# Fitting a minibinder to a MarR family regulator

How can a small helical protein hold on to a surface that mixes aromatic rings, charged groups and exposed backbone? Nonpolar surfaces need a close fit, while polar groups that lose their water need new partners. The target posing this problem is a bacterial MarR family transcriptional regulator, and the binder is a 77-residue miniprotein.

Target sequence: MKKHNGMRPHDVVILLKIIATDNDNWLMKDIANKLHISSSEVSESLNRSVWAGLITNDKRRVFKSALLDFIIHGLKYVYPQKPGAMVRGIKTAHSAPPLSFEIQSDQNYVWPYADGDSRGFTIEPLHPNVPKASLEDHKLYELLALLDAVRIGNTREQNLAIKELKNRIQ

Starting binder: GEAEVEAFADRYLDEFLAVPADDEAGRARVIERYLPDIPAAVFQRLQRRIAALPEAQKSIAKSYLFYYVLGGGPRRR

Predicted structure:
Amino acid sequence: MKKHNGMRPHDVVILLKIIATDNDNWLMKDIANKLHISSSEVSESLNRSVWAGLITNDKRRVFKSALLDFIIHGLKYVYPQKPGAMVRGIKTAHSAPPLSFEIQSDQNYVWPYADGDSRGFTIEPLHPNVPKASLEDHKLYELLALLDAVRIGNTREQNLAIKELKNRIQ
Amino acid sequence: GEAEVEAFADRYLDEFLAVPADDEAGRARVIERYLPDIPAAVFQRLQRRIAALPEAQKSIAKSYLFYYVLGGGPRRR
């Protein structure tokens, strides 16, 4: 059957990791190692992105404008999220850089993480290894936090996140 | 072929955009007629055709396309 079963949440994480690497000679095994997933998972994820028109057929170049369109117009509907219980974790969405420098709020949002330095309402990350990968790659961290601001933010938070994503990705 | 892909995209968008803004059931019927099991070429052509729409129509057309094709629509939930 040729039916597309949809994107997986980590497909976006993988595309953003490629962008954060900012090196045309990246290898699938290095992406996999840095995200703590298998090379076959990376390959399957990139096949879904080829189908969706988010990456070239040879899997070497992300179509940045198409990815931004998906983030701006699709992400919150495809991977909806409502904040959960107060837990310890790593700040995300407007609670994380860069938006935390512009937005003051009594409400922190976090990815749950036992060794996290903050408390906040739970946002389920797009992949379980996002917190660890984000501690190891600050460029990726800020991109994923901006994604969460688009997923769960109010209009102001979303507009600021979209502006920042456009500046960083394009 | 490309002509068939283009004609499909035109028919879908003509019908989708003709549905009144407050007619969710009508929009769902158009979506169910056209969007199940589309190949990558059709999906990617739809993305390009929507990019050429007037700004007022772009956001809703993109959001529905992504939700139903990439997210699986209400059936996934």
């Amino acid at each position: 059957m040729k039916k597309h079963n949809g994107m997986r949440p980590h497909d976006v994480v993988i595309l953003l990791k490629i962008i954060a690497t900012d090196n045309d000679n990246w290898l699938m095994k290095d992406i996999a190692n840095k995200l703590h997933i298998s090379s076959s998972e990376v390959s399957e994820s990139l096949n879904r992105s080829v189908w969706a028109g988010l990456i070239t057929n040879d899997k070497r170049r992300v179509f940045k404008s198409a990815l931004l369109d998906f983030i701006i117009h699709g992400l919150k509907y495809v991977y909806p999220q409502k904040p959960g219980a107060m837990v310890r974790g790593i700040k995300t969405a407007h609670s994380a850089p860069p938006l935390s420098f512009e937005i003051q709020s009594d409400q922190n949002y976090v990815w749950p993480y036992a060794d996290g330095d903050s408390r906040g309402f739970t946002i389920e990350p797009l992949h379980p290894n996002v917190p660890k990968a984000s501690l190891e790659d600050h460029k990726l961290y800020e991109l994923l936090a901006l994604l969460d601001a688009v997923r769960i933010g109010n209009t102001r938070e979303q507009n600021l996140a979209i502006k920042e994503l456009k500046n960083r990705i394009q | 072929g490309e002509a068939e892909v283009e004609a499909f995209a035109d028919r879908y968008l003509d019908e989708f955009l003709a549905v009144p803004a407050d007619d969710e059931a009508g929009r769902a019927r158009v979506i169910e007629r056209y969007l199940p099991d589309i190949p990558a070429a059709v999906f990617q052509r739809l993305q390009r055709r929507i990019a050429a729409l007037p700004e007022a129509q772009k956001s809703i057309a993109k959001s529905y396309l992504f939700y139903y094709v990439l997210g699986g629509g209400p059936r996934r939930r």

Every structure and verdict here comes from computation, and none reflects a measured affinity. Each mutant is made from the working design, meaning the best so far, and compared with it. Edits always refer to the binder.

## The contact face of helices 3 and 4

What does F66L do in helix 4, where the binder's Phe66 rests against target Asp69, Phe70, His73 and Gly74? The predicted effect is strongly negative, and the mutant cannot be placed on the target with confidence. Leucine is still hydrophobic, but it probably cannot cover this stretch of target helix as a broad, flat ring does.

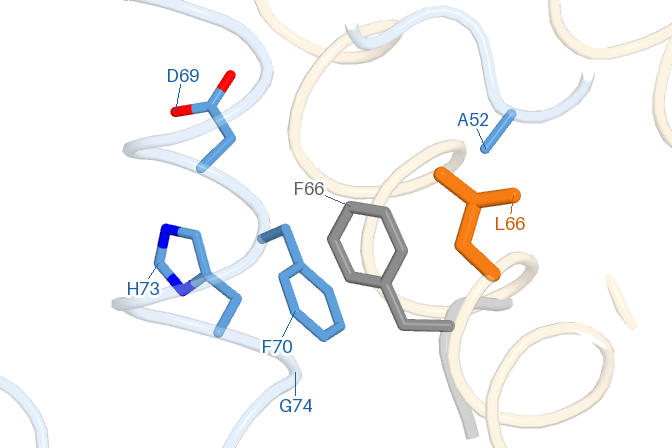
F66L beside target Ala52, Asp69, Phe70, His73 and Gly74, with the old side chain in gray, the new one in orange and target residues in blue. Here and below, any dashes link polar atoms that lie close in one sampled model; the description keeps to bonds found in a majority of the models.

How do D37T, A40S and K62E fare together? The binder's loop residue Asp37 grazes target Lys3, and its Ala40, in helix 3, lies against target Trp51. Its Lys62, in helix 4, touches target His73 and forms a salt bridge with target Asp69. The set is expected to hurt badly, and no reliable complex emerges. Repulsion between the new glutamate and target Asp69 is a plausible cause, though the other edits may contribute.

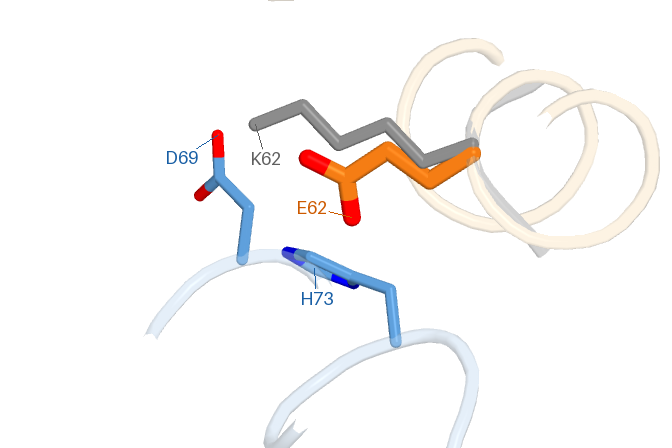
K62E near target Asp69 and His73, with the mutant overlaid on the earlier design's pose.

What follows from L70I? The binder's Leu70, in helix 4, nestles against target Met7, Ala52 and Phe70, and shares a backbone-to-backbone hydrogen bond with that methionine. A large negative effect is predicted, with no dependable binding arrangement. Isoleucine has the same atoms but branches nearer the backbone, which suggests that shape matters here as well as hydrophobicity.

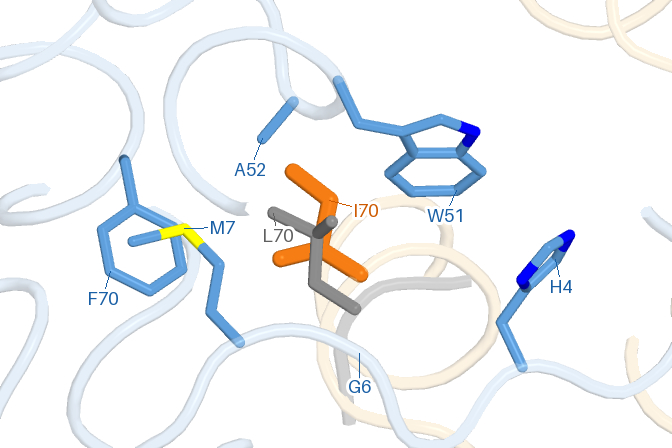
L70I among target His4, Gly6, Met7, Trp51, Ala52 and Phe70.

What happens with I38M, Q44L and Q47W? The binder's loop residue Ile38 only brushes target Trp51. In helix 3, its Gln44 hydrogen-bonds to the backbone of target Val50 and Trp51 and touches target Gly53, while its Gln47 bonds to the backbone of target Ala52. These edits are expected to hurt greatly, leaving the binder's placement uncertain. Losing the glutamine amides may strand the target's backbone without partners, but no single edit can be blamed.

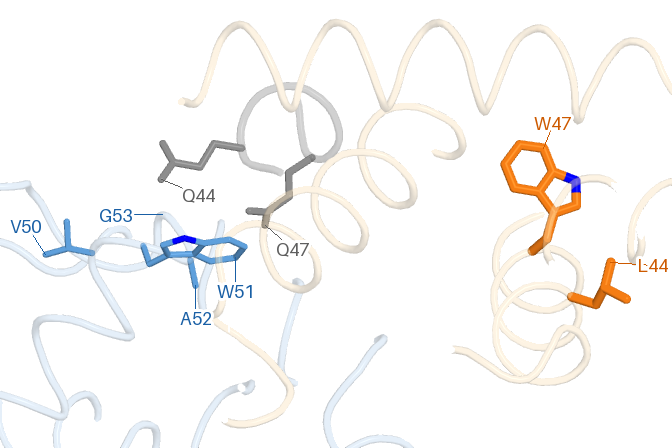
Q44L and Q47W superimposed on the earlier design's pose, near target Val50, Trp51, Ala52 and Gly53.

How does L70G compare, removing the side chain that meets target Met7, Ala52 and Phe70? Its predicted effect is sharply negative, and the complex is no longer modelled with confidence. Glycine could in principle keep the backbone hydrogen bond, so lost packing and a floppier helix are the likelier causes.

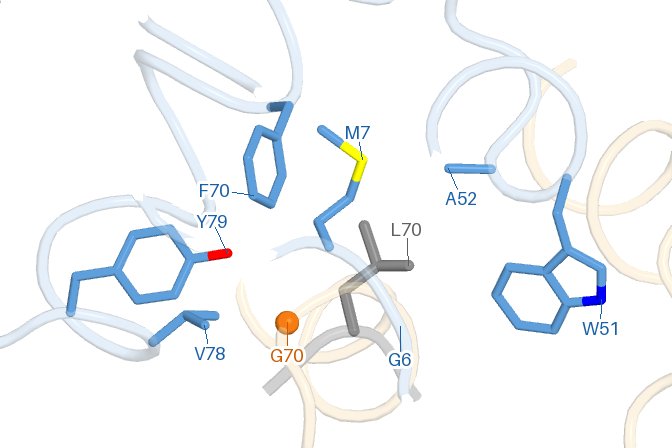
L70G with target Gly6, Met7, Trp51, Ala52, Phe70, Val78 and Tyr79.

What about D37Y, F43M and Y67I? The binder's Asp37 skims target Lys3, its Phe43 in helix 3 presses on target Trp51 and Ala52, and its Tyr67 in helix 4 meets target Tyr77. The combination is expected to hurt severely and yields no trustworthy pose. Removing aromatic rings from both helices probably weakens packing, although the edits are not tested separately.

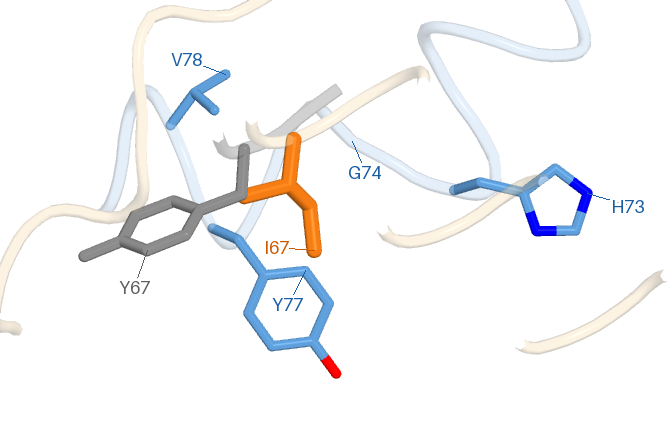
Y67I beside target His73, Gly74, Tyr77 and Val78.

## The loop before helix 3 and the surrounding helices

What does P39D do in the binder's loop, where proline makes glancing contact with target Trp51? The predicted effect is positive, and this mutant becomes the working design. The new aspartate lightly touches target Lys2 as well as Trp51. Attraction to the lysine or a freer loop might account for the gain, but such faint contacts do not settle the matter.

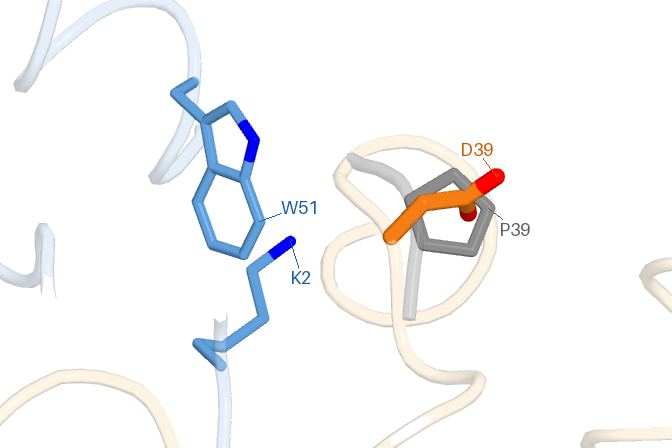
P39D near target Lys2 and Trp51.

How does V5I fare in helix 1, where the binder's valine has no lasting contact with the target? The prediction is essentially unchanged, so the edit is not kept. Isoleucine also stays clear of the target, and the fold presumably accommodates the extra carbon.

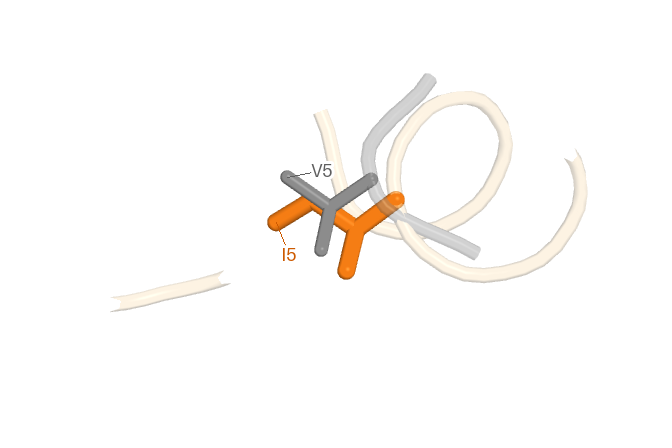
V5I, with no target residue near enough to draw.

What comes of combining L35M, D39S and L70A? The binder's Leu35, in helix 2, has no regular target partner, its Asp39 grazes target Lys2 and Trp51, and its Leu70 sits against target Met7, Ala52 and Phe70. The predicted effect is heavily negative, with no convincing docked structure. Shortening the leucine is the likeliest cause, given the single edits at that position, but losing the aspartate may add to it.

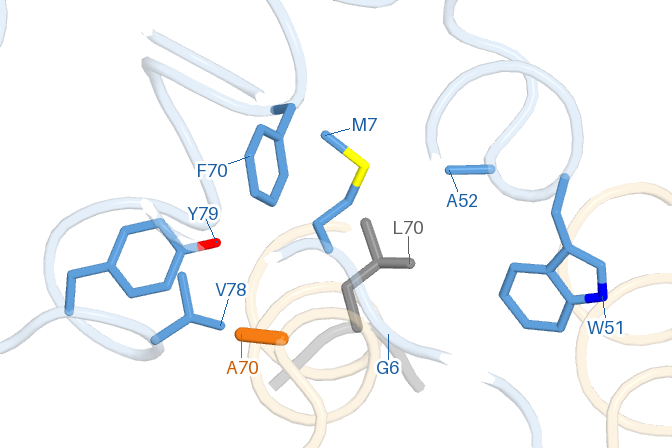
L70A amid target Gly6, Met7, Trp51, Ala52, Phe70, Val78 and Tyr79.

And what of L35Q, P36L and L70R? The binder's Leu35 lies off the interface, its loop residue Pro36 brushes target Met1, and its Leu70 occupies the patch around target Met7. Together the edits are expected to hurt a great deal, and the binding mode becomes uncertain. A long, charged arginine probably suits that nonpolar patch poorly, while the other edits could disturb the fold.

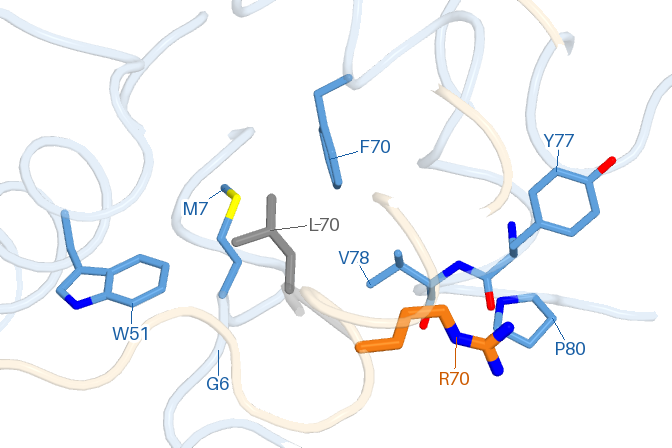
L70R laid over the earlier design's pose, with target Gly6, Met7, Trp51, Phe70, Tyr77, Val78 and Pro80.

## Around target His73 and Ala52, and the scaffold behind

What happens when V5I, R27H and K62F come together? The binder's Val5 and Arg27, in helices 1 and 2, make no persistent target contact, while its Lys62 touches target His73 and pairs with the charge of target Asp69. This set is expected to help, and all three edits join P39D in the working design. The new Phe62 lies against the same target residues without a salt bridge, and the other new side chains stay off the interface. Ring packing against the histidine may explain the gain, since V5I alone is neutral, but K62F is never isolated.

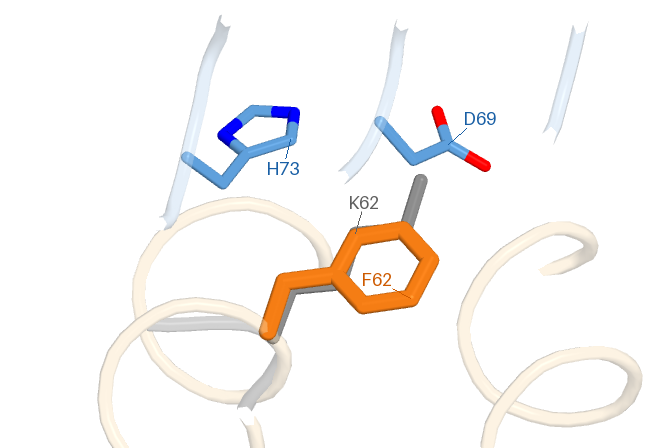
K62F beside target Asp69 and His73.

What does D10S do to helix 1, where the binder's aspartate has no stable target partner? It is expected neither to help nor to hurt, and is left behind. Serine also makes no lasting contact, so the charge here seems to matter little.

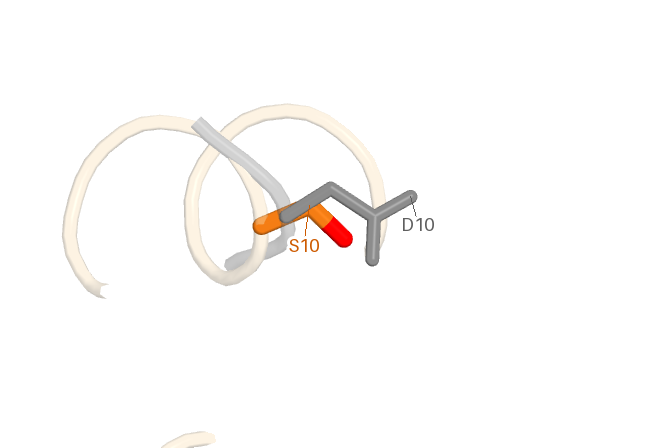
D10S, with no target residue within drawing range.

How do A40Y, Q47S and S59L compare? The binder's Ala40 meets target Trp51, its Gln47 bonds to the backbone of target Ala52, and its Ser59, in helix 4, hydrogen-bonds to target His73. A strongly negative effect is predicted. The new tyrosine touches target Met1 and Trp51, the new leucine rests on target His73, and binder Leu70 gains contact with target Trp51. However, the hydrogen bonds from binder positions 47 and 59 vanish, and the added packing apparently does not compensate.

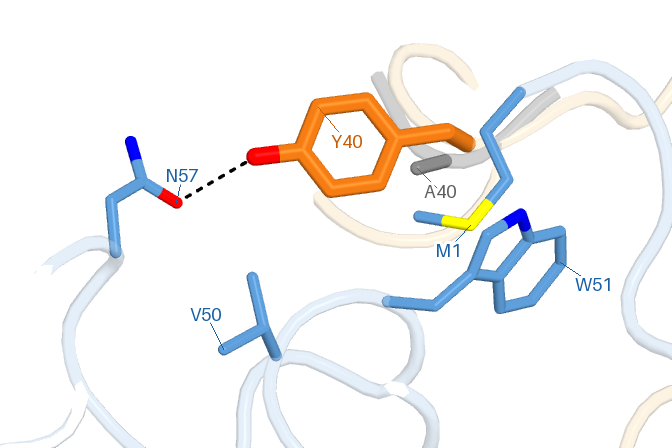
A40Y with target Met1, Val50, Trp51 and Asn57.

What does Q47K do alone, replacing the amide that bonds to the backbone of target Ala52? It is expected to hurt. Lysine keeps that bond, but binder Gln44 loses its bond to target Val50 and its packing against target Gly53, and binder Ser59 loses its bond to target His73. The longer, charged side chain may nudge other parts of the interface out of alignment.

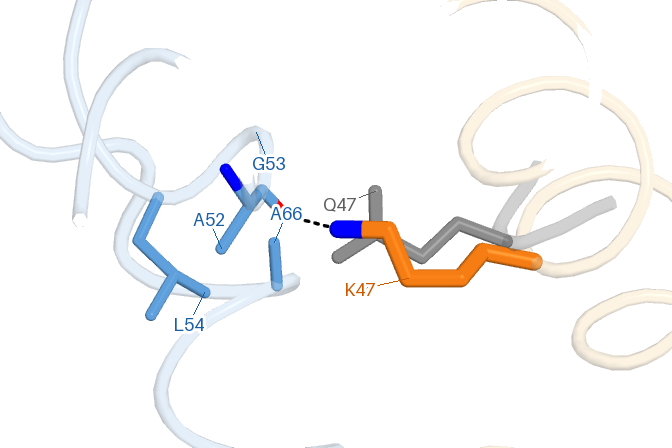
Q47K near target Ala52, Gly53, Leu54 and Ala66.

## Along helix 4

What follows from K58L, where the binder's lysine only just reaches target His73? The predicted effect is about neutral, and the working design keeps its lysine. Leucine does settle against the histidine, so an added contact need not improve a design.

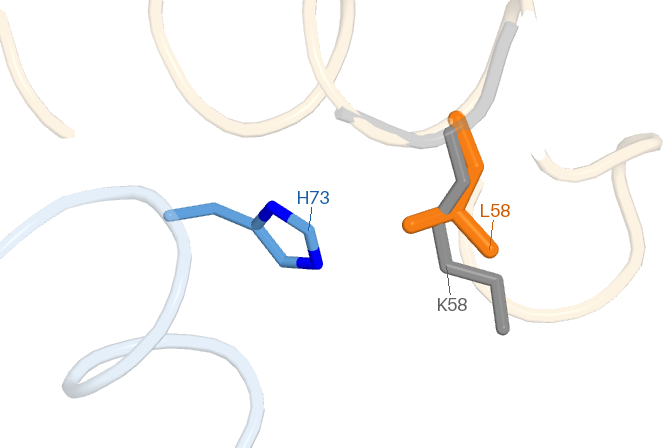
K58L beside target His73.

How do D39I, L70N and G71M fare? In the working design, Asp39 grazes target Trp51 and Gly71 grazes target Val78. Its Leu70 contacts target His4, Met7, Ala52 and Phe70 and retains the backbone bond to the methionine. The predicted effect is negative, and the binder shifts on the target. The new isoleucine meets target His4, the asparagine bonds to the backbone of target Met7 and touches target Val78, and the new methionine finds no steady partner. Binder Ala40 leaves target Trp51, while the binder's Ser59 bond and Phe66 packing with target His73 are lost. Removing the leucine may allow this shift, though all three edits could be involved.

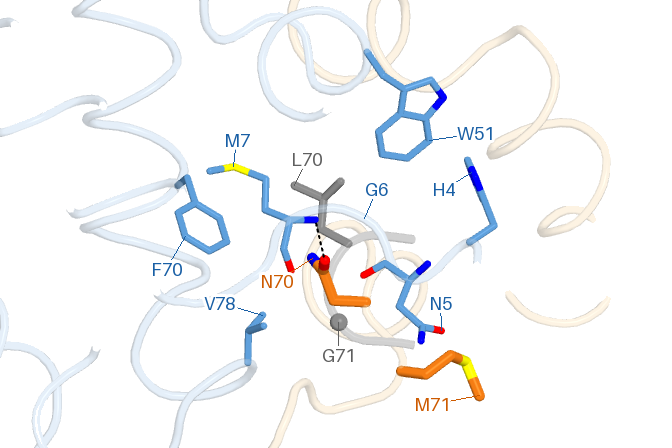
L70N and G71M among target His4, Asn5, Gly6, Met7, Trp51, Phe70 and Val78.

What results from E55N, F66Q and Y67M? The binder's Glu55 brushes target His73, its Phe66 covers target Asp69, Phe70, His73 and Gly74, and its Tyr67 leans on target Tyr77. The mutant is expected to hurt binding greatly, and no credible complex is found. Loss of the neighbouring rings is a reasonable explanation, consistent with F66L, though each edit's share is unknown.

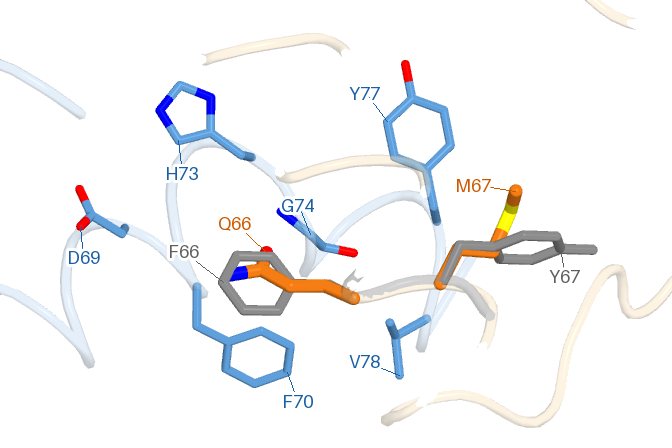
F66Q and Y67M with target Asp69, Phe70, His73, Gly74, Tyr77 and Val78.

## The whole interface

The best design overall carries V5I, R27H, P39D and K62F. Their combined predicted effect is strongly positive relative to the start, and the interface is modelled with confidence.

Final binder: GEAEIEAFADRYLDEFLAVPADDEAGHARVIERYLPDIDAAVFQRLQRRIAALPEAQKSIAFSYLFYYVLGGGPRRR

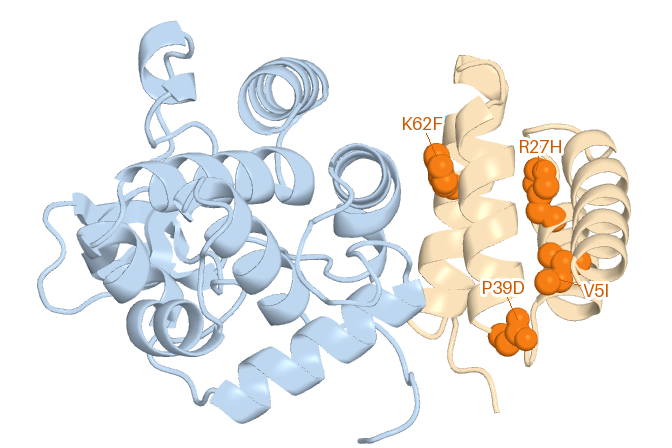
The final complex, with the target in pale blue, the binder in pale orange and side chains that differ from the start as orange spheres.

The predictions favor a binder that combines closely fitted nonpolar side chains with hydrogen bonds to the target's backbone. On helix 4, that means Phe66 against the target helix around Phe70, and Leu70 against target Met7, Ala52 and Phe70. Single edits support both choices. With less direct evidence, they favor rings at binder positions 62 and 67, facing target His73 and Tyr77 respectively, and the design retains serines at 59 and 63 that hydrogen-bond to target His73.

On helix 3, the favored design sets Ala40 and Phe43 against target Trp51, joined by Val69 from helix 4, while its Gln44 and Gln47 reach the target backbone from Val50 to Ala52. Aspartate is preferred to proline at binder position 39.

The predictions argue against shrinking the ring at binder position 66, reshaping or removing the leucine at 70, or putting lysine at 47. More tentatively, they disfavor placing an acid opposite target Asp69 and trading hydrogen bonds for extra bulk.